Engineer: The target is a helicase associated domain-containing protein from an uncultured Prevotella species, with this sequence: MDSIRDIGKNESKWLAHYNELLSYVEEHHQLPDKKKPDNRNLLNWWKYNRKCIKAGKLNADRLEKLRKINEMRYERITEF

The starting design is a 65-residue minibinder: MSEEEEDEPLLAFLIILARAAKNLEELRSYYDFFREIIAEDSDEEVFRRFRERFERIFEEKKNSS

Here is the predicted structure of the unmutated complex.
């Protein structure tokens, strides 16, 4: 009973990282600063999910959640 | 176009999502988000094509009122 039981765990782990990053960006309005070691796990997780989007491997619900986090950042392109 | 592995399936996927945007504000949110994803790739040609396609979608939405 090794790999099949992990679907619920995978979603729970994803949501835990998502909620942690969401809280950070709601407070700071920026992605975690890579210069601080404690922030590297969240920043790496964010980057991993962007790679999943590039590979077509991230479902629409997850993509929408990350896009909404991105909206909370102050540094965005405003002209276009 | 050469025989290189293209990012066309990725760009087509991102463009389909962007075309579902309901207004210009939502379209800008998609652009900002996808821009960083594409910009982390050092392939300047892919980024240029991404920008060109999004510029066209922006023009279409501005003209559809």
């Amino acid at each position: 009973m090794d790999s099949i039981r992990d679907i619920g765990k995978n979603e729970s782990k994803w949501l835990a990282h998502y909620n942690e990053l969401l809280s950070y960006v709601e407070e700071h309005h920026q992605l975690p600063d890579k210069k601080k070691p404690d922030n590297r796990n969240l920043l790496n997780w964010w980057k991993y999910n962007r790679k999943c989007i590039k590979a077509g491997k991230l479902n629409a619900d997850r993509l929408e959640k990350l896009r909404k986090i991105n909206e909370m950042r102050y540094e965005r392109i405003t002209e276009f | 176009m050469s025989e290189e592995e293209e990012d066309e399936p990725l760009l087509a996927f991102l463009i389909i999502l962007a075309r579902a945007a309901k207004n210009l504000e939502e379209l800008r949110s998609y652009y900002d988000f996808f821009r960083e994803i594409i910009a982390e790739d050092s392939d300047e040609e892919v980024f240029r094509r991404f920008r060109e396609r999004f510029e066209r979608i922006f023009e279409e939405k501005k003209n559809s009122s």

How does it sit on the target?

Analyst: All structures and outcomes here are computed, with effects on binding judged from modelled interfaces rather than measured. The binder lies mainly along its second helix. Its F33 nestles among the target's W46, I53, L63, L66, R67 and N70, with binder F34 and I37 making hydrophobic contacts alongside. Binder D32, E36, E40 and D41 form salt bridges with the target's arginines and lysine. The first helix leans on target K54 and L63, while the second and third meet F80 at the tip of the target's tail.

Engineer: What happens in the candidate with the binder swap E55D?

Analyst: It is expected to be a much weaker binder. E55, on the third helix, rests against target F80, and with aspartate there is no reliable pose. Aspartate keeps the charge but is shorter and less suited to a helix, either of which might unsettle that contact.

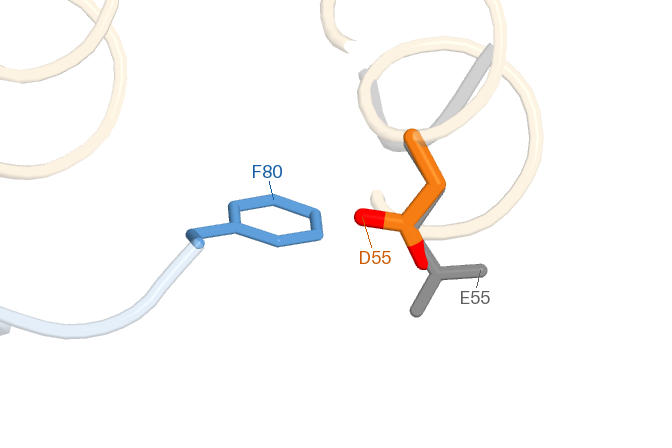
E55D laid onto the earlier pose near target F80, with the old side chain in gray, the new one in orange and target residues in blue. The close-ups each come from a single predicted structure, whose polar contacts are dashed; the text goes by what most predictions agree on, which may be fewer bonds.

Engineer: How about E36K?

Analyst: The modelled interface deteriorates sharply. E36, on the second helix, forms salt bridges with target R50 and R73. The lysine version finds no convincing placement, probably because it brings a positive charge to a spot that is already positive.

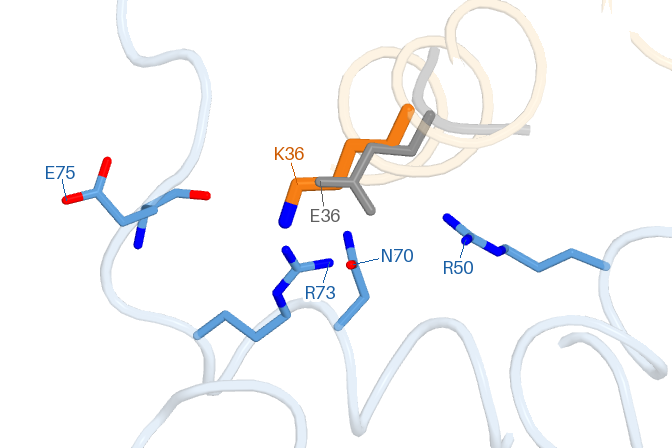
E36K laid onto the earlier pose, with target R50, N70, R73 and E75.

Engineer: And E40R, a turn further along?

Analyst: That swap is predicted to be very harmful. Binder E40 pairs with target R50, and with arginine the complex cannot be modelled with confidence. Attraction has presumably become repulsion.

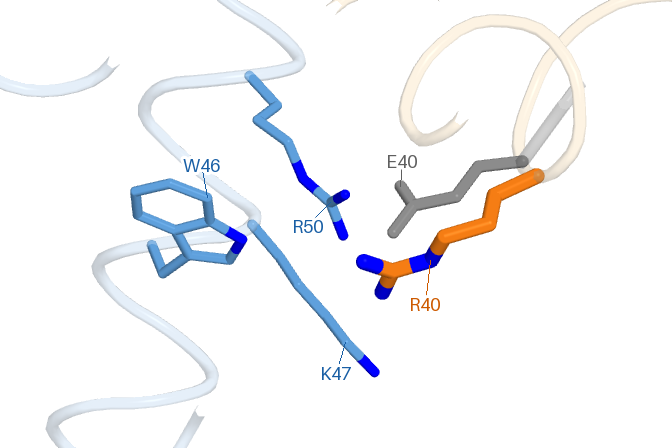
E40R on the earlier pose, beside target W46, K47 and R50.

Engineer: What does R35F do?

Analyst: It gives a far poorer predicted binder. R35, on the second helix, lies against target I77, and the candidate has no dependable pose. Phenylalanine might seem a good partner for isoleucine, but a rigid ring may be hard to fit beside the target's tail.

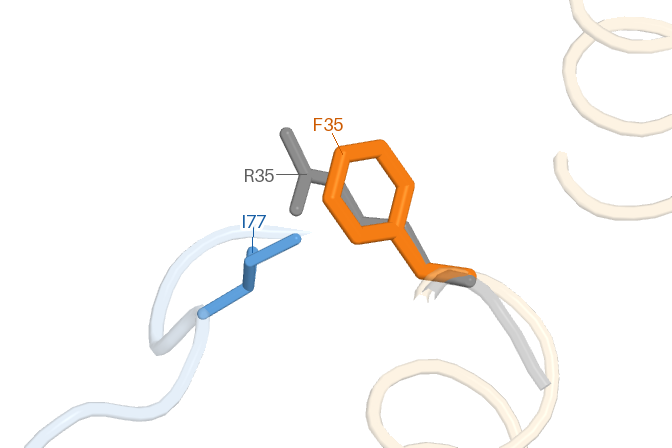
R35F overlaid on the earlier pose next to target I77.

Engineer: The next candidate combines Y30L and I37V. How does it fare?

Analyst: Its modelled interface deteriorates badly. In the starting design, Y30 lies against target R67, and I37 against target R50, I53 and K54. Both swaps shrink side chains on the main binding helix, which could loosen the fit. No trustworthy pose emerges, and the blame cannot be assigned to either swap alone.

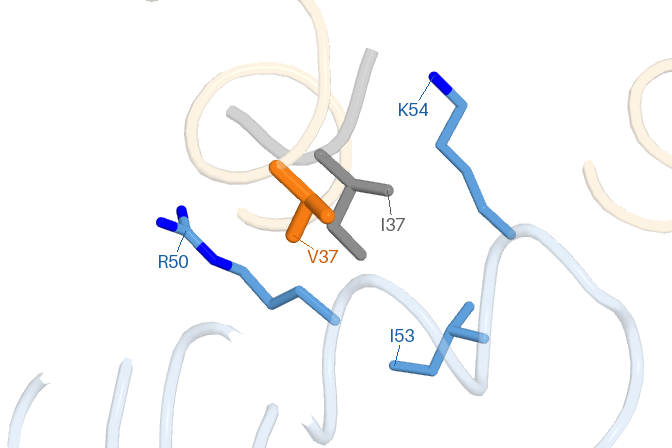
I37V, one of the paired swaps, on the earlier pose with target R50, I53 and K54.

Engineer: What about E55P?

Analyst: This one is expected to bind far more weakly, and its placement is uncertain. Proline removes the side chain that reaches target F80 and tends to break helices. Like aspartate, it may disturb the third helix where it meets the tail.

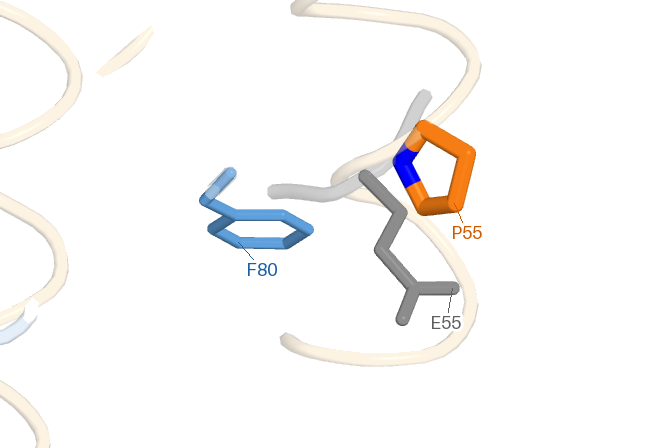
E55P laid onto the earlier pose near target F80.

Engineer: What is the outcome for Y31A?

Analyst: A much poorer predicted binder. The ring of binder Y31, on the second helix, sits against target F80. Alanine offers very little surface in its place, which may be why no reliable pose remains.

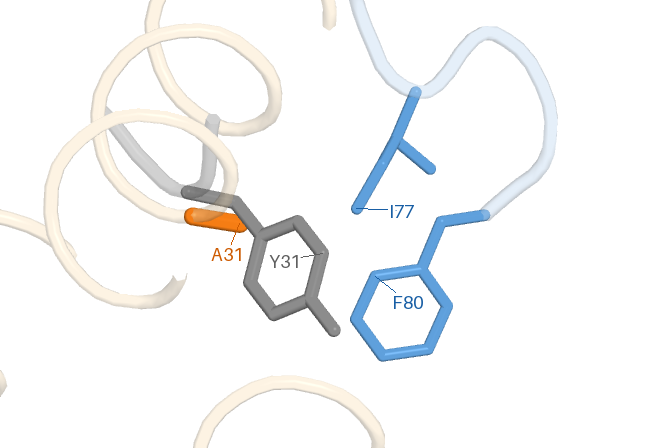
Y31A on the earlier pose, with target I77 and F80.

Engineer: And R28W?

Analyst: It is predicted to be strongly harmful. R28, early in the second helix, hydrogen bonds to the backbone of target F80. With tryptophan the binder has no clear placement, perhaps because a bulky ring cannot copy the reach and flexibility of arginine.

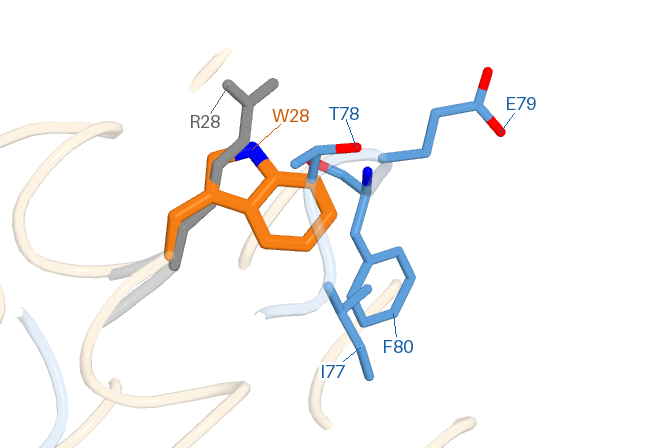
R28W overlaid on the earlier pose beside target I77, T78, E79 and F80.

Engineer: How does F34Y turn out?

Analyst: The modelled interface deteriorates greatly, leaving no credible pose. Binder F34 contacts target L63. Tyrosine adds only a hydroxyl, but burying that polar group in hydrophobic surroundings could be costly.

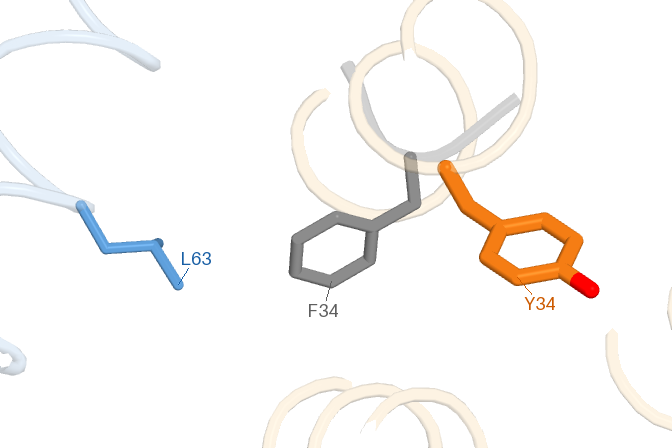
F34Y laid onto the earlier pose next to target L63.

Engineer: What comes of P9R?

Analyst: It is expected to be a stronger binder, and it replaces the starting design as the best design so far. Neither residue at this first-helix position keeps a steady contact with the target. Elsewhere, binder E36 gains packing against target R50, binder I37 loses target K54, and binder E26 comes near the like-charged target E64. These shifts do not clearly explain the gain, though removing proline may steady the helix.

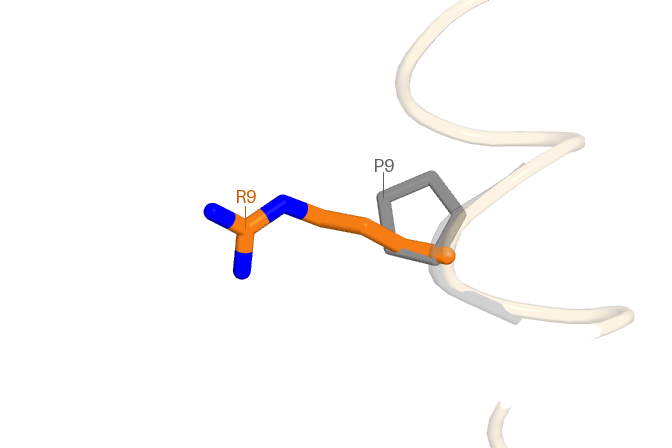
P9R, with no target residue close enough to be drawn.

Engineer: With R9 carried forward, what does I37M do?

Analyst: It makes a far poorer predicted binder. Methionine keeps the isoleucine's contacts with target R50 and I53 and also reaches target W46. However, binder E36 loses its salt bridge and packing with R50. The longer side chain may disturb that neighboring pair, so an added contact need not be a gain.

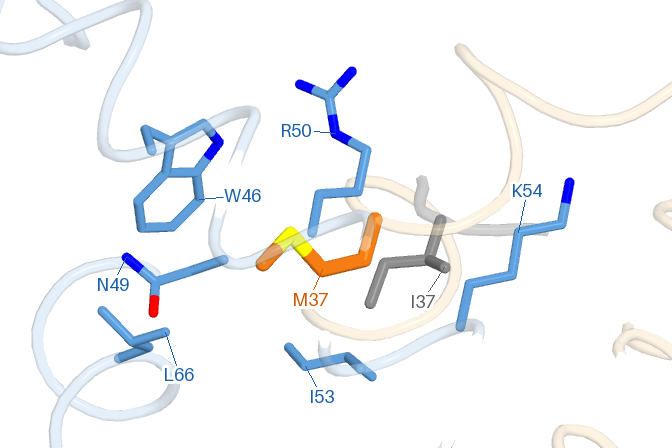
I37M among target W46, R50, I53 and K54.

Engineer: And F13E?

Analyst: That is predicted to be very harmful. F13, on the first helix, only grazes target I53, so its direct contact hardly explains why the candidate has no reliable pose. A charge here might disrupt the binder's own packing or sit poorly beside the hydrophobic patch.

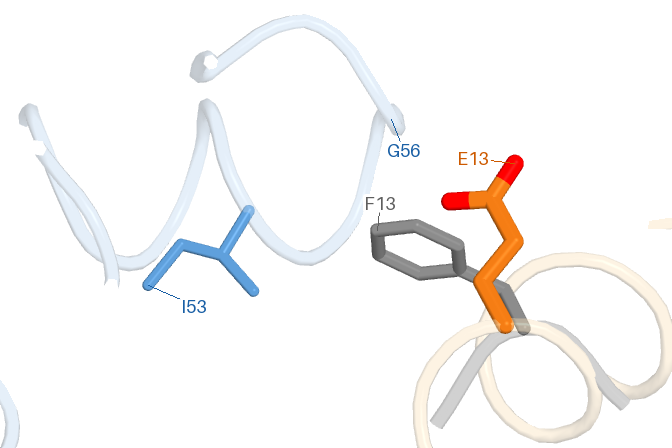
F13E on the earlier pose, near target I53 and G56.

Engineer: What happens with R35G?

Analyst: The modelled interface improves, making this the best design so far, with R9 and G35. In the preceding best, R35 merely brushes target R76, T78 and F80, and glycine only skims target I77. The clearer changes are elsewhere. Binder E3 and D7 gain salt bridges with target K54, binder E6 settles against target A55, and binder E26 is no longer close to target E64. Binder E36 loses its packing on target R50, and binder E40 its salt bridge there. Given the phenylalanine result, making room for the tail may matter more than gripping it here.

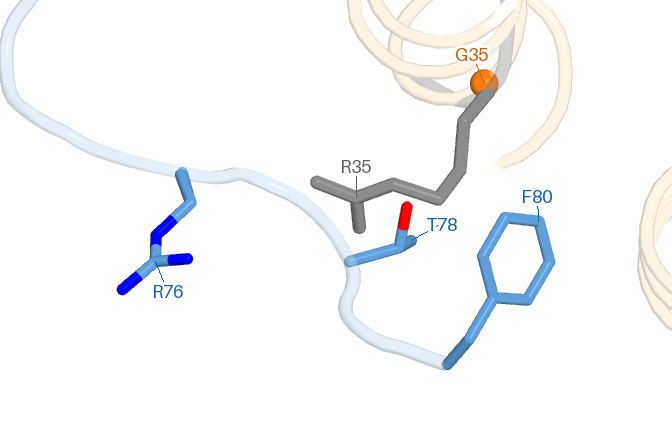
R35G beside target R76, T78 and F80.

Engineer: How does S29W do on that background?

Analyst: It is expected to be a much weaker binder. S29, on the second helix, hydrogen bonds to target R67 and E71 and fits against E71. Tryptophan yields no dependable pose, probably because it is too large for the space and lacks the hydroxyl.

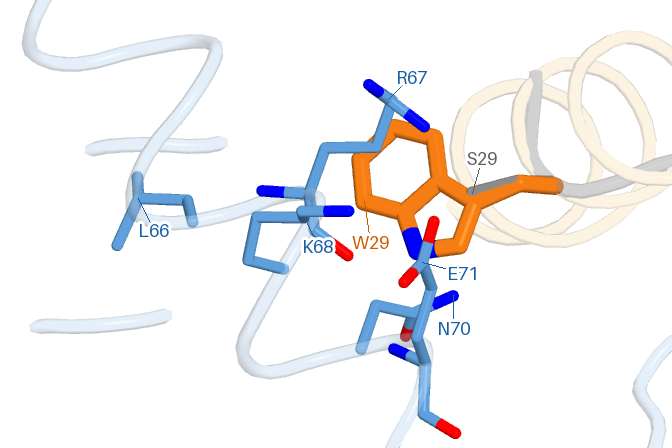
S29W laid onto the earlier pose, with target R67, N70 and E71.

Engineer: And S29T at the same position?

Analyst: This swap is also predicted to be severely harmful, with no convincing placement. Threonine retains a hydroxyl that could in principle bond to target R67 and E71. Its extra methyl may crowd the site or misdirect that group, suggesting a very close fit around serine.

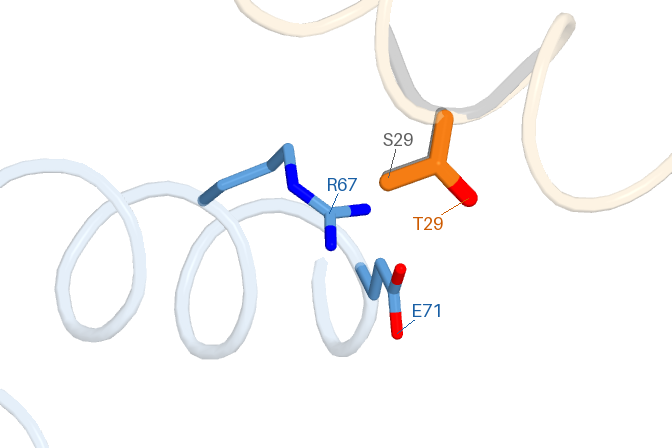
S29T on the earlier pose beside target R67 and E71.

Engineer: What about E36Q?

Analyst: The result is a far poorer predicted binder. Glutamine still lies against target I77 but loses the glutamate's salt bridge with target R73. Binder E40 regains its pairing with target R50, while binder E3 and E6 lose target K54 and A55, respectively. Since the shape barely changes, the negative charge seems to be what matters, consistent with E36K.

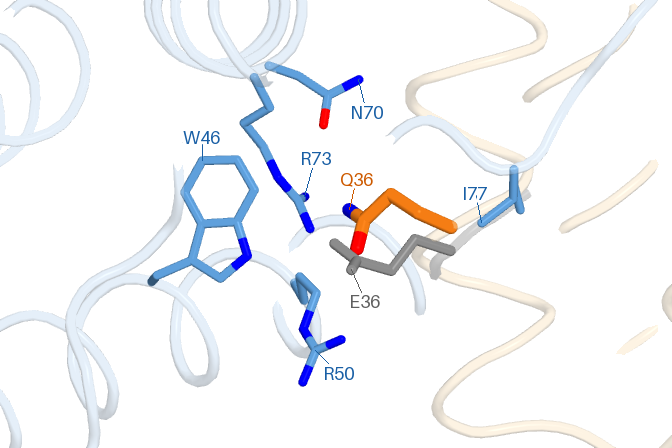
E36Q with target R50, R73 and I77.

Engineer: How does a candidate with L10F and D32Q compare?

Analyst: It is expected to be a stronger binder and becomes the best design so far, keeping R9 and G35. On the first helix, L10 contacts target K54, and the larger F10 covers target I53 as well. On the second, D32 by now only grazes target N70, I77 and T78, whereas Q32 rests on target R76 and hydrogen bonds to it and to target E79. Binder E6 gains contact with target K54. Binder E40 trades packing on target R50 for a salt bridge, binder D41 loses its bridge to R50, and binder F33 loses target L63. Broader hydrophobic cover and a longer polar side chain could each help, but neither swap is tested alone.

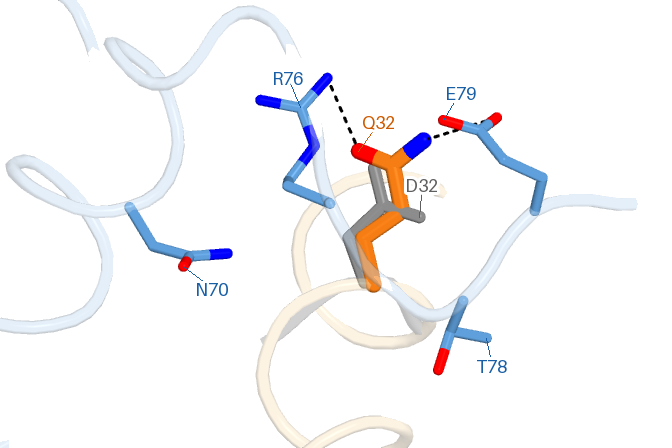
D32Q, one of the paired swaps, with target N70, R76, T78 and E79.

Engineer: From there, what does Y31N do?

Analyst: The modelled interface deteriorates drastically. Binder Y31 now lies along target T78, E79 and F80, and asparagine leaves no trustworthy pose. Together with the alanine result, this suggests that the tail needs a broad surface to rest on.

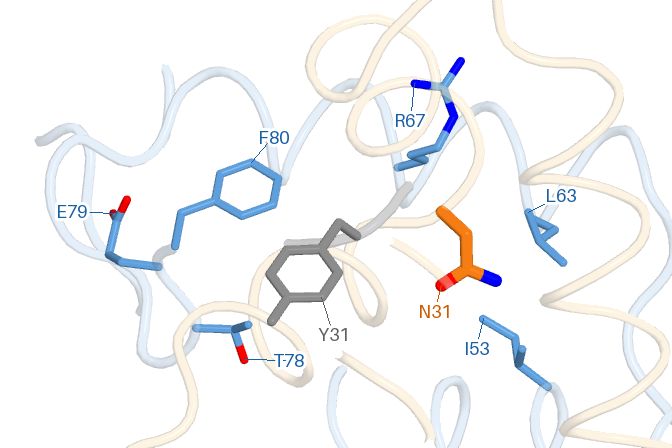
Y31N laid onto the earlier pose, with target T78, E79 and F80.

Engineer: And E36S together with E55R?

Analyst: That pair is predicted to be harmful, though less severely. Binder E36 forms salt bridges with target R50 and R73, packs against R50 and I77, and has a backbone hydrogen bond with target T78. Serine has only a backbone hydrogen bond with R50. Binder E55 has no steady contact at this stage, whereas R55 reaches target F80, as do the binder's own R51 and F54. Binder D41 loses its salt bridge with target K51. Losing the charge at 36 would fit the earlier results, but the swaps' effects cannot be separated.

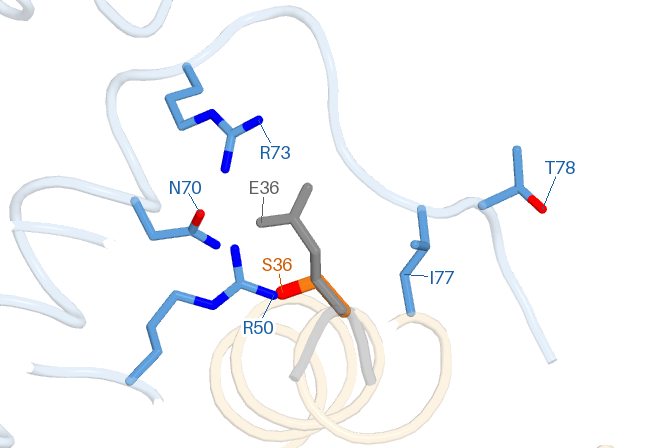
E36S, one of the paired swaps, with target R50, R73, I77 and T78.

Engineer: Which design is best overall?

Analyst: The one carrying P9R, L10F, D32Q and R35G. It has a confidently modelled interface and is a far better predicted binder than the starting design. Its sequence is: MSEEEEDERFLAFLIILARAAKNLEELRSYYQFFGEIIAEDSDEEVFRRFRERFERIFEEKKNSS

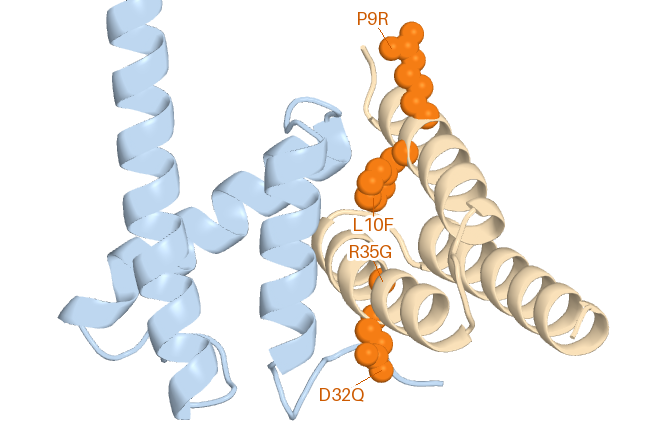
The final complex, with the target in pale blue, the binder in pale orange and the side chains that differ from the start as orange spheres.

Engineer: So what does this target want from a binder?

Analyst: The predictions favor a hydrophobic center surrounded by acidic and polar side chains. Binder F33, F34 and I37 cover the patch around target W46, I53, L63 and L66, with binder F10 and F13 alongside. F33 is never varied, so its importance rests on its contacts. Glutamates at binder 36 and 40 suit target R50 and R73, while binder D7, E26 and D41 pair with target K54, R67 and K51, respectively.

Against target R67 and E71, the predictions favor a small serine at binder 29, with Y30 beside it. Along the target's tail, they favor an aromatic ring at binder 31, arginine at 28 and glycine at 35. Glutamine at 32 fits there too, though its support is shared with F10. Away from the interface, arginine is preferred to proline at binder 9.

The binder changes to avoid, by these predictions, are removing or reversing the charge at 36, reversing it at 40, enlarging 29, shrinking 31, and adding polarity at 13 or 34. Tryptophan at 28, phenylalanine at 35, methionine at 37 and aspartate or proline at 55 are also disfavored.